# Reading a Binding Site Mutation by Mutation: An Antibody Against a GIY-YIG Domain

Today's target is a bacterial GIY-YIG domain-containing protein, and the binder is an antibody Fv, one heavy-chain and one light-chain variable domain.

Target sequence: MHFAYMVRCSDNSLYSGYTKGNGPEKRIEMHNRGIGSKYTRARLPVKLVYFEKFQSKSEAMKREYAFKKLNKKQKEKLVKEFGME

Starting design, heavy chain then light chain: VH: DVQLQESGPSLVKPSQTLSLTCSVTGDSDGILQWSWIRKFPGNRLEYMGYVHINGGLYYNPSLKSRISITRDTSKNQYYLDLNSVTTEDTATYYCANGFANYWGQGTLVTVSA VL: DIVLTQSPATLSVTPGNSVSLSCRASQSLLPLIHWYQQKSHESPRLLIKAGKKLESGIPSRFSGSGSGTDFTLSINSVETEDFGMYFCQQYMSQPPTFGGGTKLEIK

This is the structural model for those sequences.
Amino acid sequence: MHFAYMVRCSDNSLYSGYTKGNGPEKRIEMHNRGIGSKYTRARLPVKLVYFEKFQSKSEAMKREYAFKKLNKKQKEKLVKEFGME
Amino acid sequence: DVQLQESGPSLVKPSQTLSLTCSVTGDSDGILQWSWIRKFPGNRLEYMGYVHINGGLYYNPSLKSRISITRDTSKNQYYLDLNSVTTEDTATYYCANGFANYWGQGTLVTVSA
Amino acid sequence: DIVLTQSPATLSVTPGNSVSLSCRASQSLLPLIHWYQQKSHESPRLLIKAGKKLESGIPSRFSGSGSGTDFTLSINSVETEDFGMYFCQQYMSQPPTFGGGTKLEIK
């Protein structure tokens, strides 16, 4: 399974990423242990606020790449519509 | 706010391509991906696929060989092409935003000889 | 694909009474379920997102609950404007899928 996801950081910013596995939860744990990324390490704790599940790595990576191109307003819109927060 | 409106033919012959347009008016910055959803007679709904504002695509595997979703950002229009239709494709077709928070009015397409 | 089974298929109710509509998933879900209302000749209207979050402009008599495989839409004190079709939709797994619907009608 492949996931494109976003987390809410402690400074209220959004960080987007890709992961594989049974869910994005292990990746969120890695972030909160300070071994996820440089960006999130400076902004702990983080919480999962958005994800999409894909069968293929290529579809998940395309989606994650598209998130990187969104501005903050657009990312906040996706998070609000998704409804996890 | 944003409005979505479907347009296209109401009758299509079997084996032809069903082509629909979704026209978007209002605050397009609030919509990041467009979805096509259809409702069959008997109230069964099927998610068909989406196009993302940056050109990303997803197609329901049940339709993958027949479906194409494209866009023209200069016209704020999004398109559905469904190839090789049969009477089983008779349905009301809706465009919607990516999580289907907002829906167009729907357009009934009948596939009949 | 995740199958959503809605029950009952038809629910007859006298206005003023409360009802619960069931949506059962073929596998365990996070409560990433939307609930829609569709009246005759109208498009679906989102009522509840993420299992329990009431959409802006929807009356507070609507609520959503549930987890795992069992999800519920509740309508407290049904009003005449509430009659119509109700659908659940999961959006956790691709493709998103819909339940078969419950028709809410006047008793």

Residues are numbered sequentially along each chain. Every structure and ranking here is computed, and no experiment stands behind any of them.

## The site

The antibody sits on a strand, Y50 to K53, and a helical stretch from K73 to F82, with L70 and the G83 to E85 loop at the edges. This surface mixes greasy patches (F51, L78, F82) with many charges: lysines and R63 on one hand, E52 and E81 on the other.

In the starting model, heavy-chain L32 covers Q74 and L78, while heavy-chain F99 rests on Y50 and F82. From the light chain, L30, L32 and M92 meet F51, and Y91 both stacks against F82 and hydrogen-bonds to its backbone. So at each position, ask which neighbour is waiting: grease or charge?

## Heavy-chain N54V

Our first variant takes heavy-chain N to V at position 54, in CDR-H2. It scores above the starting design and becomes the parent sequence. The old asparagine only grazes A66, K69 and L70; the valine settles against A66 and L70. A hydrophobic side chain probably suits these two better than a polar amide. The gain comes despite losing heavy-chain H52's hydrogen bond to R63.

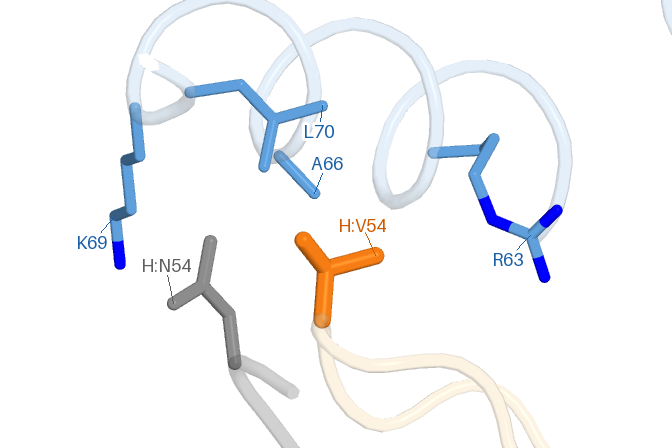
Heavy-chain N54V, with the old side chain in gray, the new one in orange and target residues R63, A66, K69 and L70 in blue. In every panel, a dashed line is a polar contact in that particular model; only those that persist from model to model count as bonds in the text.

## Heavy-chain D27T with light-chain S93K

Two mutations arrive together: D to T at heavy-chain position 27 (CDR-H1) and S to K at light-chain position 93 (CDR-L3). This variant scores below the parent sequence, which stays. D27 had a salt bridge with target K77, and threonine, with no charge, finds no steady partner. Meanwhile K93 puts a positive charge near target K53. Both changes look electrostatically unfavourable, but the pair can't tell us which matters more.

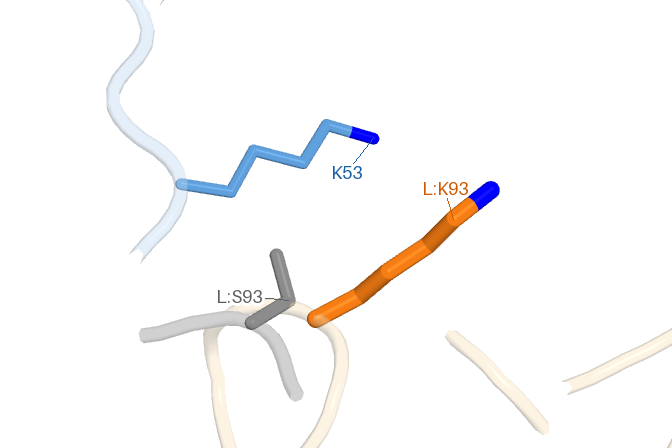
Light-chain S93K beside target residue K53.

## Heavy-chain L32Q with light-chain K53W

Next, heavy-chain L to Q at position 32 (CDR-H1) joins light-chain K to W at position 53 (CDR-L2). The pair is expected to hurt, so the parent sequence holds. L32 lies against Q74, K77 and L78, whereas the model can't place Q32 reliably. Light-chain K53 has only light contact with G83 and E85, and its tryptophan replacement is just as uncertain. Losing a greasy side chain next to L78 is a plausible cost, though not an isolated one.

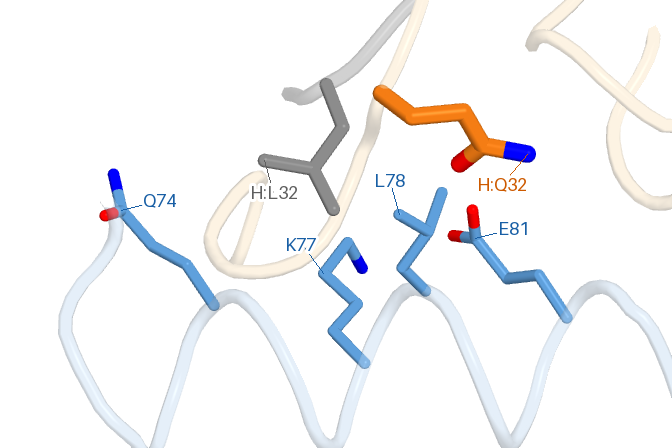
Heavy-chain L32Q laid onto the earlier design's pose, with target residues Q74, K77, L78 and E81.

## Light-chain S93T

Back to light-chain position 93, now S to T on its own. The score is essentially level with the parent sequence, and the mutation is not carried forward. Serine and threonine are both small hydroxyl side chains, and each only brushes target K53. So similar a swap may simply have little to change.

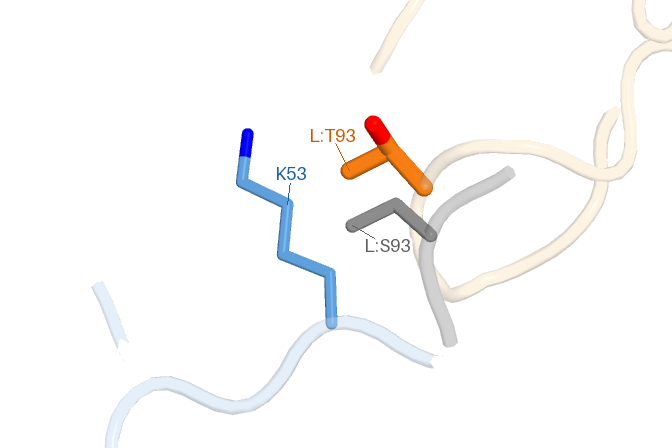
Light-chain S93T near target residue K53.

## Light-chain L32W

Here light-chain L becomes W at position 32, in CDR-L1. The variant scores below its parent sequence, which we keep. That may surprise you, because the tryptophan still covers F51 and F82 and adds M84. Elsewhere, though, heavy-chain D29 loses a salt bridge with K73, and heavy-chain N101 loses a hydrogen bond to the backbone of E81. Perhaps the larger ring system fits only at the expense of contacts across the interface.

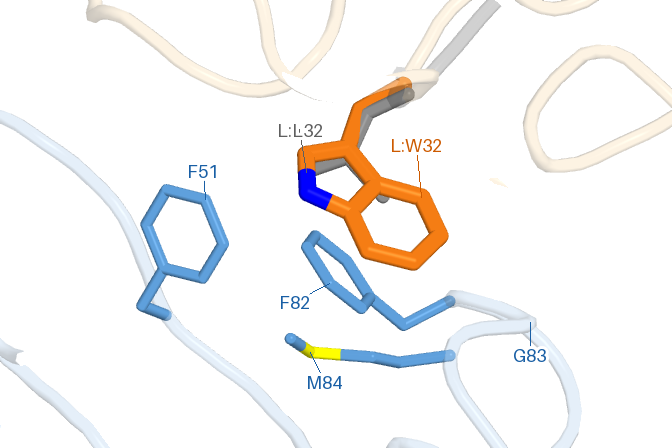
Light-chain L32W with target residues F51, F82, G83 and M84.

## Heavy-chain Q33R with light-chain Q94L

This variant combines Q to R at heavy-chain position 33 (CDR-H1) and Q to L at light-chain position 94 (CDR-L3). It scores above the parent sequence and replaces it. The contacts don't readily explain why. Q33 has no steady partner in the parent model, and R33 lands near R63, a like charge. Leucine 94 touches only K53, fewer neighbours than the glutamine had. Heavy-chain Y50 does gain a hydrogen bond to R63, but the credit stays with the pair.

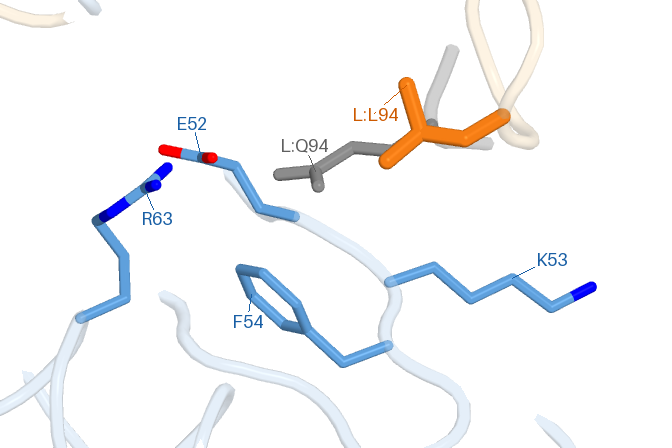
Light-chain Q94L with target residues E52, K53, F54 and R63.

## Heavy-chain L32Y

Heavy-chain position 32 returns, this time L to Y alone. It is expected to hurt, and the parent sequence is unchanged. Leucine rests on Q74, K77 and L78; tyrosine keeps only L78. Two neighbours gain contacts, D29 with K73 and F99 with L78, yet they don't make up the difference. A bulkier, more polar ring seems a poorer match here than compact leucine.

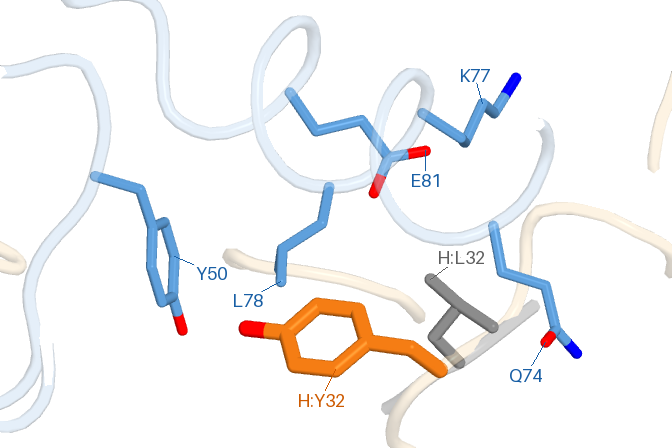
Heavy-chain L32Y among target residues Y50, Q74, K77, L78 and E81.

## Light-chain Y91R with light-chain S93G

Both mutations now fall in CDR-L3: Y to R at light-chain position 91 and S to G at position 93. The variant scores far below the parent sequence, which remains in place. Y91 offers an aromatic face to F82 and a hydrogen bond to its backbone. R91 reaches the backbone of E81 instead, and the stacking on F82 is gone. Since G93 touches K53 as faintly as serine did, the lost aromatic contact is the likelier cause, but the pair doesn't prove it.

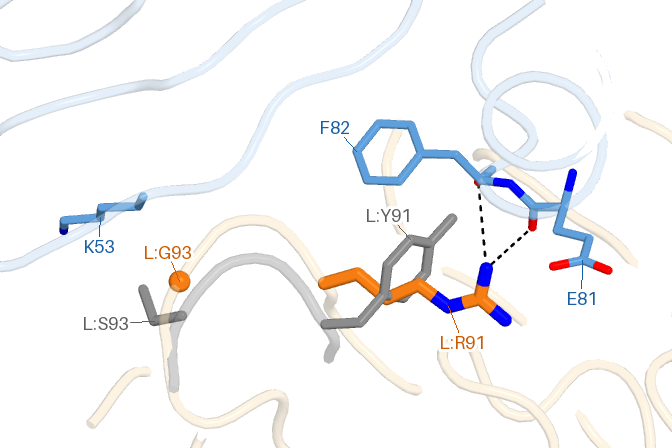
Light-chain Y91R and S93G with target residues K53, E81 and F82.

## Heavy-chain Y50S with light-chain Y91N

Two tyrosines change at once: heavy-chain Y to S at position 50 (CDR-H2) and light-chain Y to N at position 91. The score drops far below the parent sequence, so neither is kept. Y50 was hydrogen-bonded to R63 and Y91 was holding F82; neither replacement has a dependable modelled position. Both lose a large aromatic ring, and we can't apportion the damage.

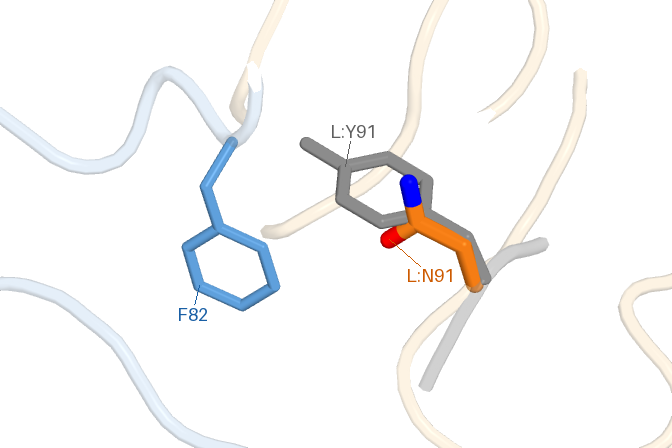
Light-chain Y91N next to target residue F82.

## Heavy-chain V54Y

What about V to Y at heavy-chain position 54? This one scores below the parent sequence, and valine stays. Tyrosine still covers A66 and L70, and nearby heavy-chain residues even pick up contacts: I31 with K77, L32 with L70 and H52 with R63. On contacts alone you would guess the opposite, so the model's preference goes unexplained.

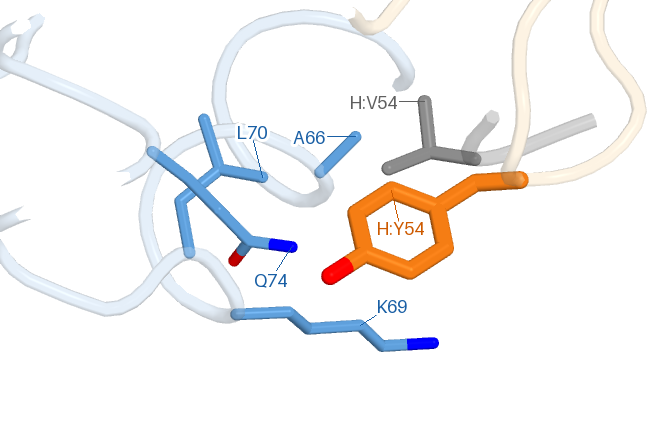
Heavy-chain V54Y with target residues A66, K69, L70 and Q74.

## Heavy-chain F99M with heavy-chain N101S

In CDR-H3, heavy-chain F becomes M at position 99 and N becomes S at position 101. Together they are expected to hurt, leaving the parent sequence as it was. F99 spans Y50, E81 and F82; methionine keeps the last two but lets go of Y50. N101 had a hydrogen bond to the backbone of E81, which the shorter serine lacks. Lost aromaticity and lost hydrogen bonding could each contribute.

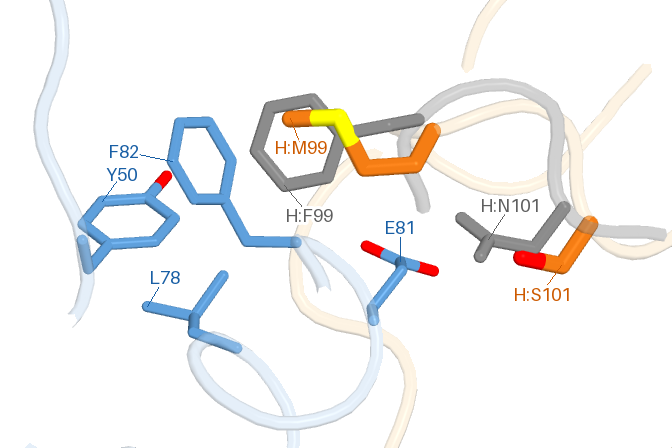
Heavy-chain F99M and N101S with target residues Y50, L78, E81 and F82.

## Light-chain L32K

Light-chain position 32 again, now L to K. This variant scores far below the parent sequence, and leucine remains. L32 sits on F51 and F82, two aromatic residues. A charged lysine has little to gain from such greasy company, and the model gives it no dependable place.

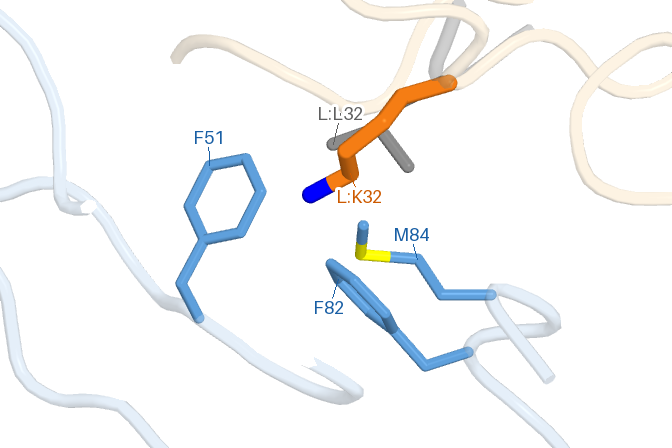
Light-chain L32K with target residues F51, F82 and M84.

## Heavy-chain V54I with light-chain K53W

Heavy-chain V to I at position 54 is paired with light-chain K to W at position 53. The result lands far below the parent sequence, which carries on. I54 keeps A66 but loses L70, and W53 rests on E85 where lysine had hydrogen-bonded to its backbone. Heavy-chain Y50 also loses its hydrogen bond to R63. Valine to isoleucine is a mild change, so the tryptophan may bear more of the blame, but this variant can't settle it.

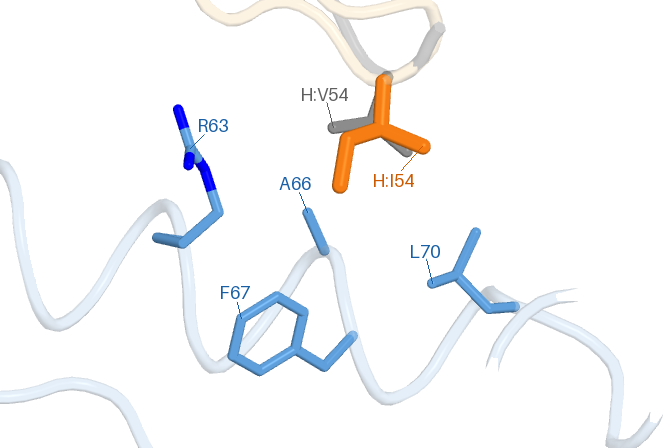
Heavy-chain V54I with target residues R63, A66, F67 and L70.

## Heavy-chain H52E with heavy-chain I53V

Two CDR-H2 neighbours change: heavy-chain H to E at position 52 and I to V at position 53. The variant scores above its parent sequence and takes over. H52 merely grazes R63 and L78, while the new glutamate forms a salt bridge with R63, a natural pairing of opposite charges. It also sits near the target's own E52, a like charge. V53 makes only slight contact, as isoleucine did, so the salt bridge is the more visible candidate, though the two are untested apart.

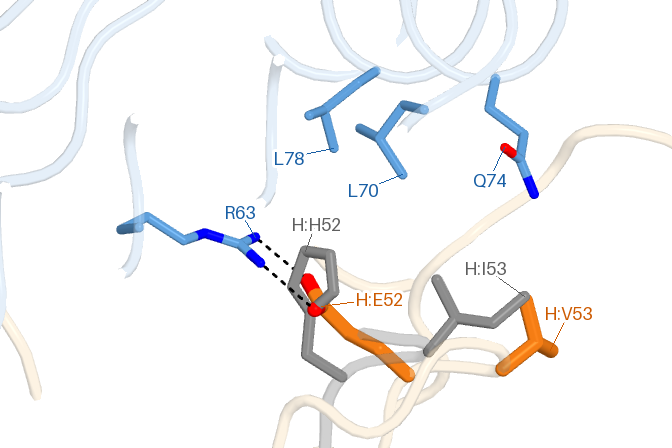
Heavy-chain H52E and I53V with target residues R63, L70, Q74 and L78.

## Heavy-chain G30S

Now G to S at heavy-chain position 30, in CDR-H1. It scores below the parent sequence, and glycine stays. Serine gains contact with K73 and K77, but its neighbour D29 loses both its packing on K73 and its salt bridge there. Trading a charge pair for a small polar contact looks like a poor exchange.

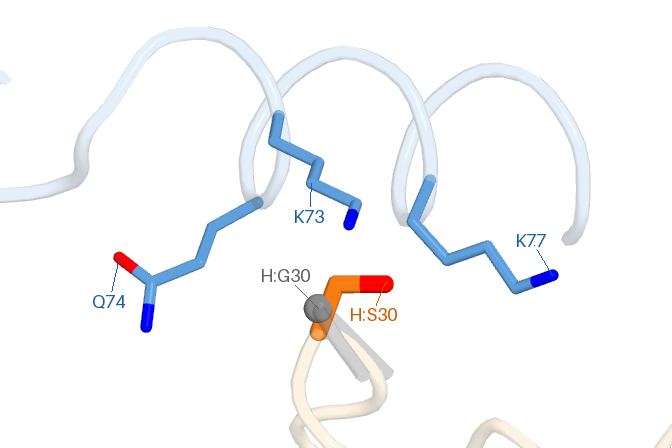
Heavy-chain G30S with target residues K73, Q74 and K77.

## The best design

The overall best is therefore the H52E and I53V variant, which also carries N54V, Q33R and light-chain Q94L. It scores far above the starting design, with moderate confidence in its modelled interface.

Best design, heavy chain then light chain: VH: DVQLQESGPSLVKPSQTLSLTCSVTGDSDGILRWSWIRKFPGNRLEYMGYVEVVGGLYYNPSLKSRISITRDTSKNQYYLDLNSVTTEDTATYYCANGFANYWGQGTLVTVSA VL: DIVLTQSPATLSVTPGNSVSLSCRASQSLLPLIHWYQQKSHESPRLLIKAGKKLESGIPSRFSGSGSGTDFTLSINSVETEDFGMYFCQQYMSLPPTFGGGTKLEIK

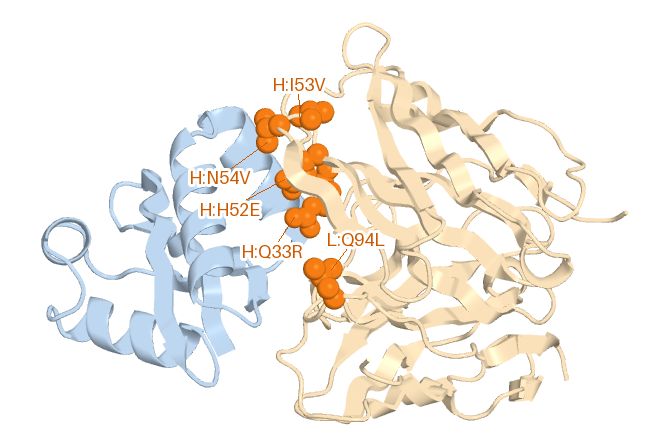
The whole final complex, target in pale blue and binder in pale orange, with side chains that differ from the start as orange spheres.

## What this target wants from a binder

The predictions favor grease on grease. Light-chain position 32 wants leucine against F51 and F82: tryptophan lowers the score and lysine lowers it far more. Heavy-chain position 32 also favors leucine, near L70 and L78; tyrosine alone does worse, as does glutamine in a pair. At heavy-chain position 54, valine beats asparagine and tyrosine, while isoleucine has been tried only alongside another mutation.

Keep the aromatics at light-chain 91 and heavy-chain 99, which meet F82, and the asparagine at heavy-chain 101, which bonds to E81's backbone. The evidence for all three comes from paired mutations, so hold it a little loosely.

Then match the charges. Acidic side chains suit the basic residues: heavy-chain D29 faces K73, and heavy-chain E52 faces R63. Glycine at heavy-chain 30 seems to leave D29 free to do its work. At light-chain 93, a small hydroxyl is enough, and lysine beside K53 is best avoided. Be wary, too, of tryptophan at light-chain 53, which appears in two losing pairs. Finally, don't just count contacts: heavy-chain V54Y gains several and is still expected to hurt.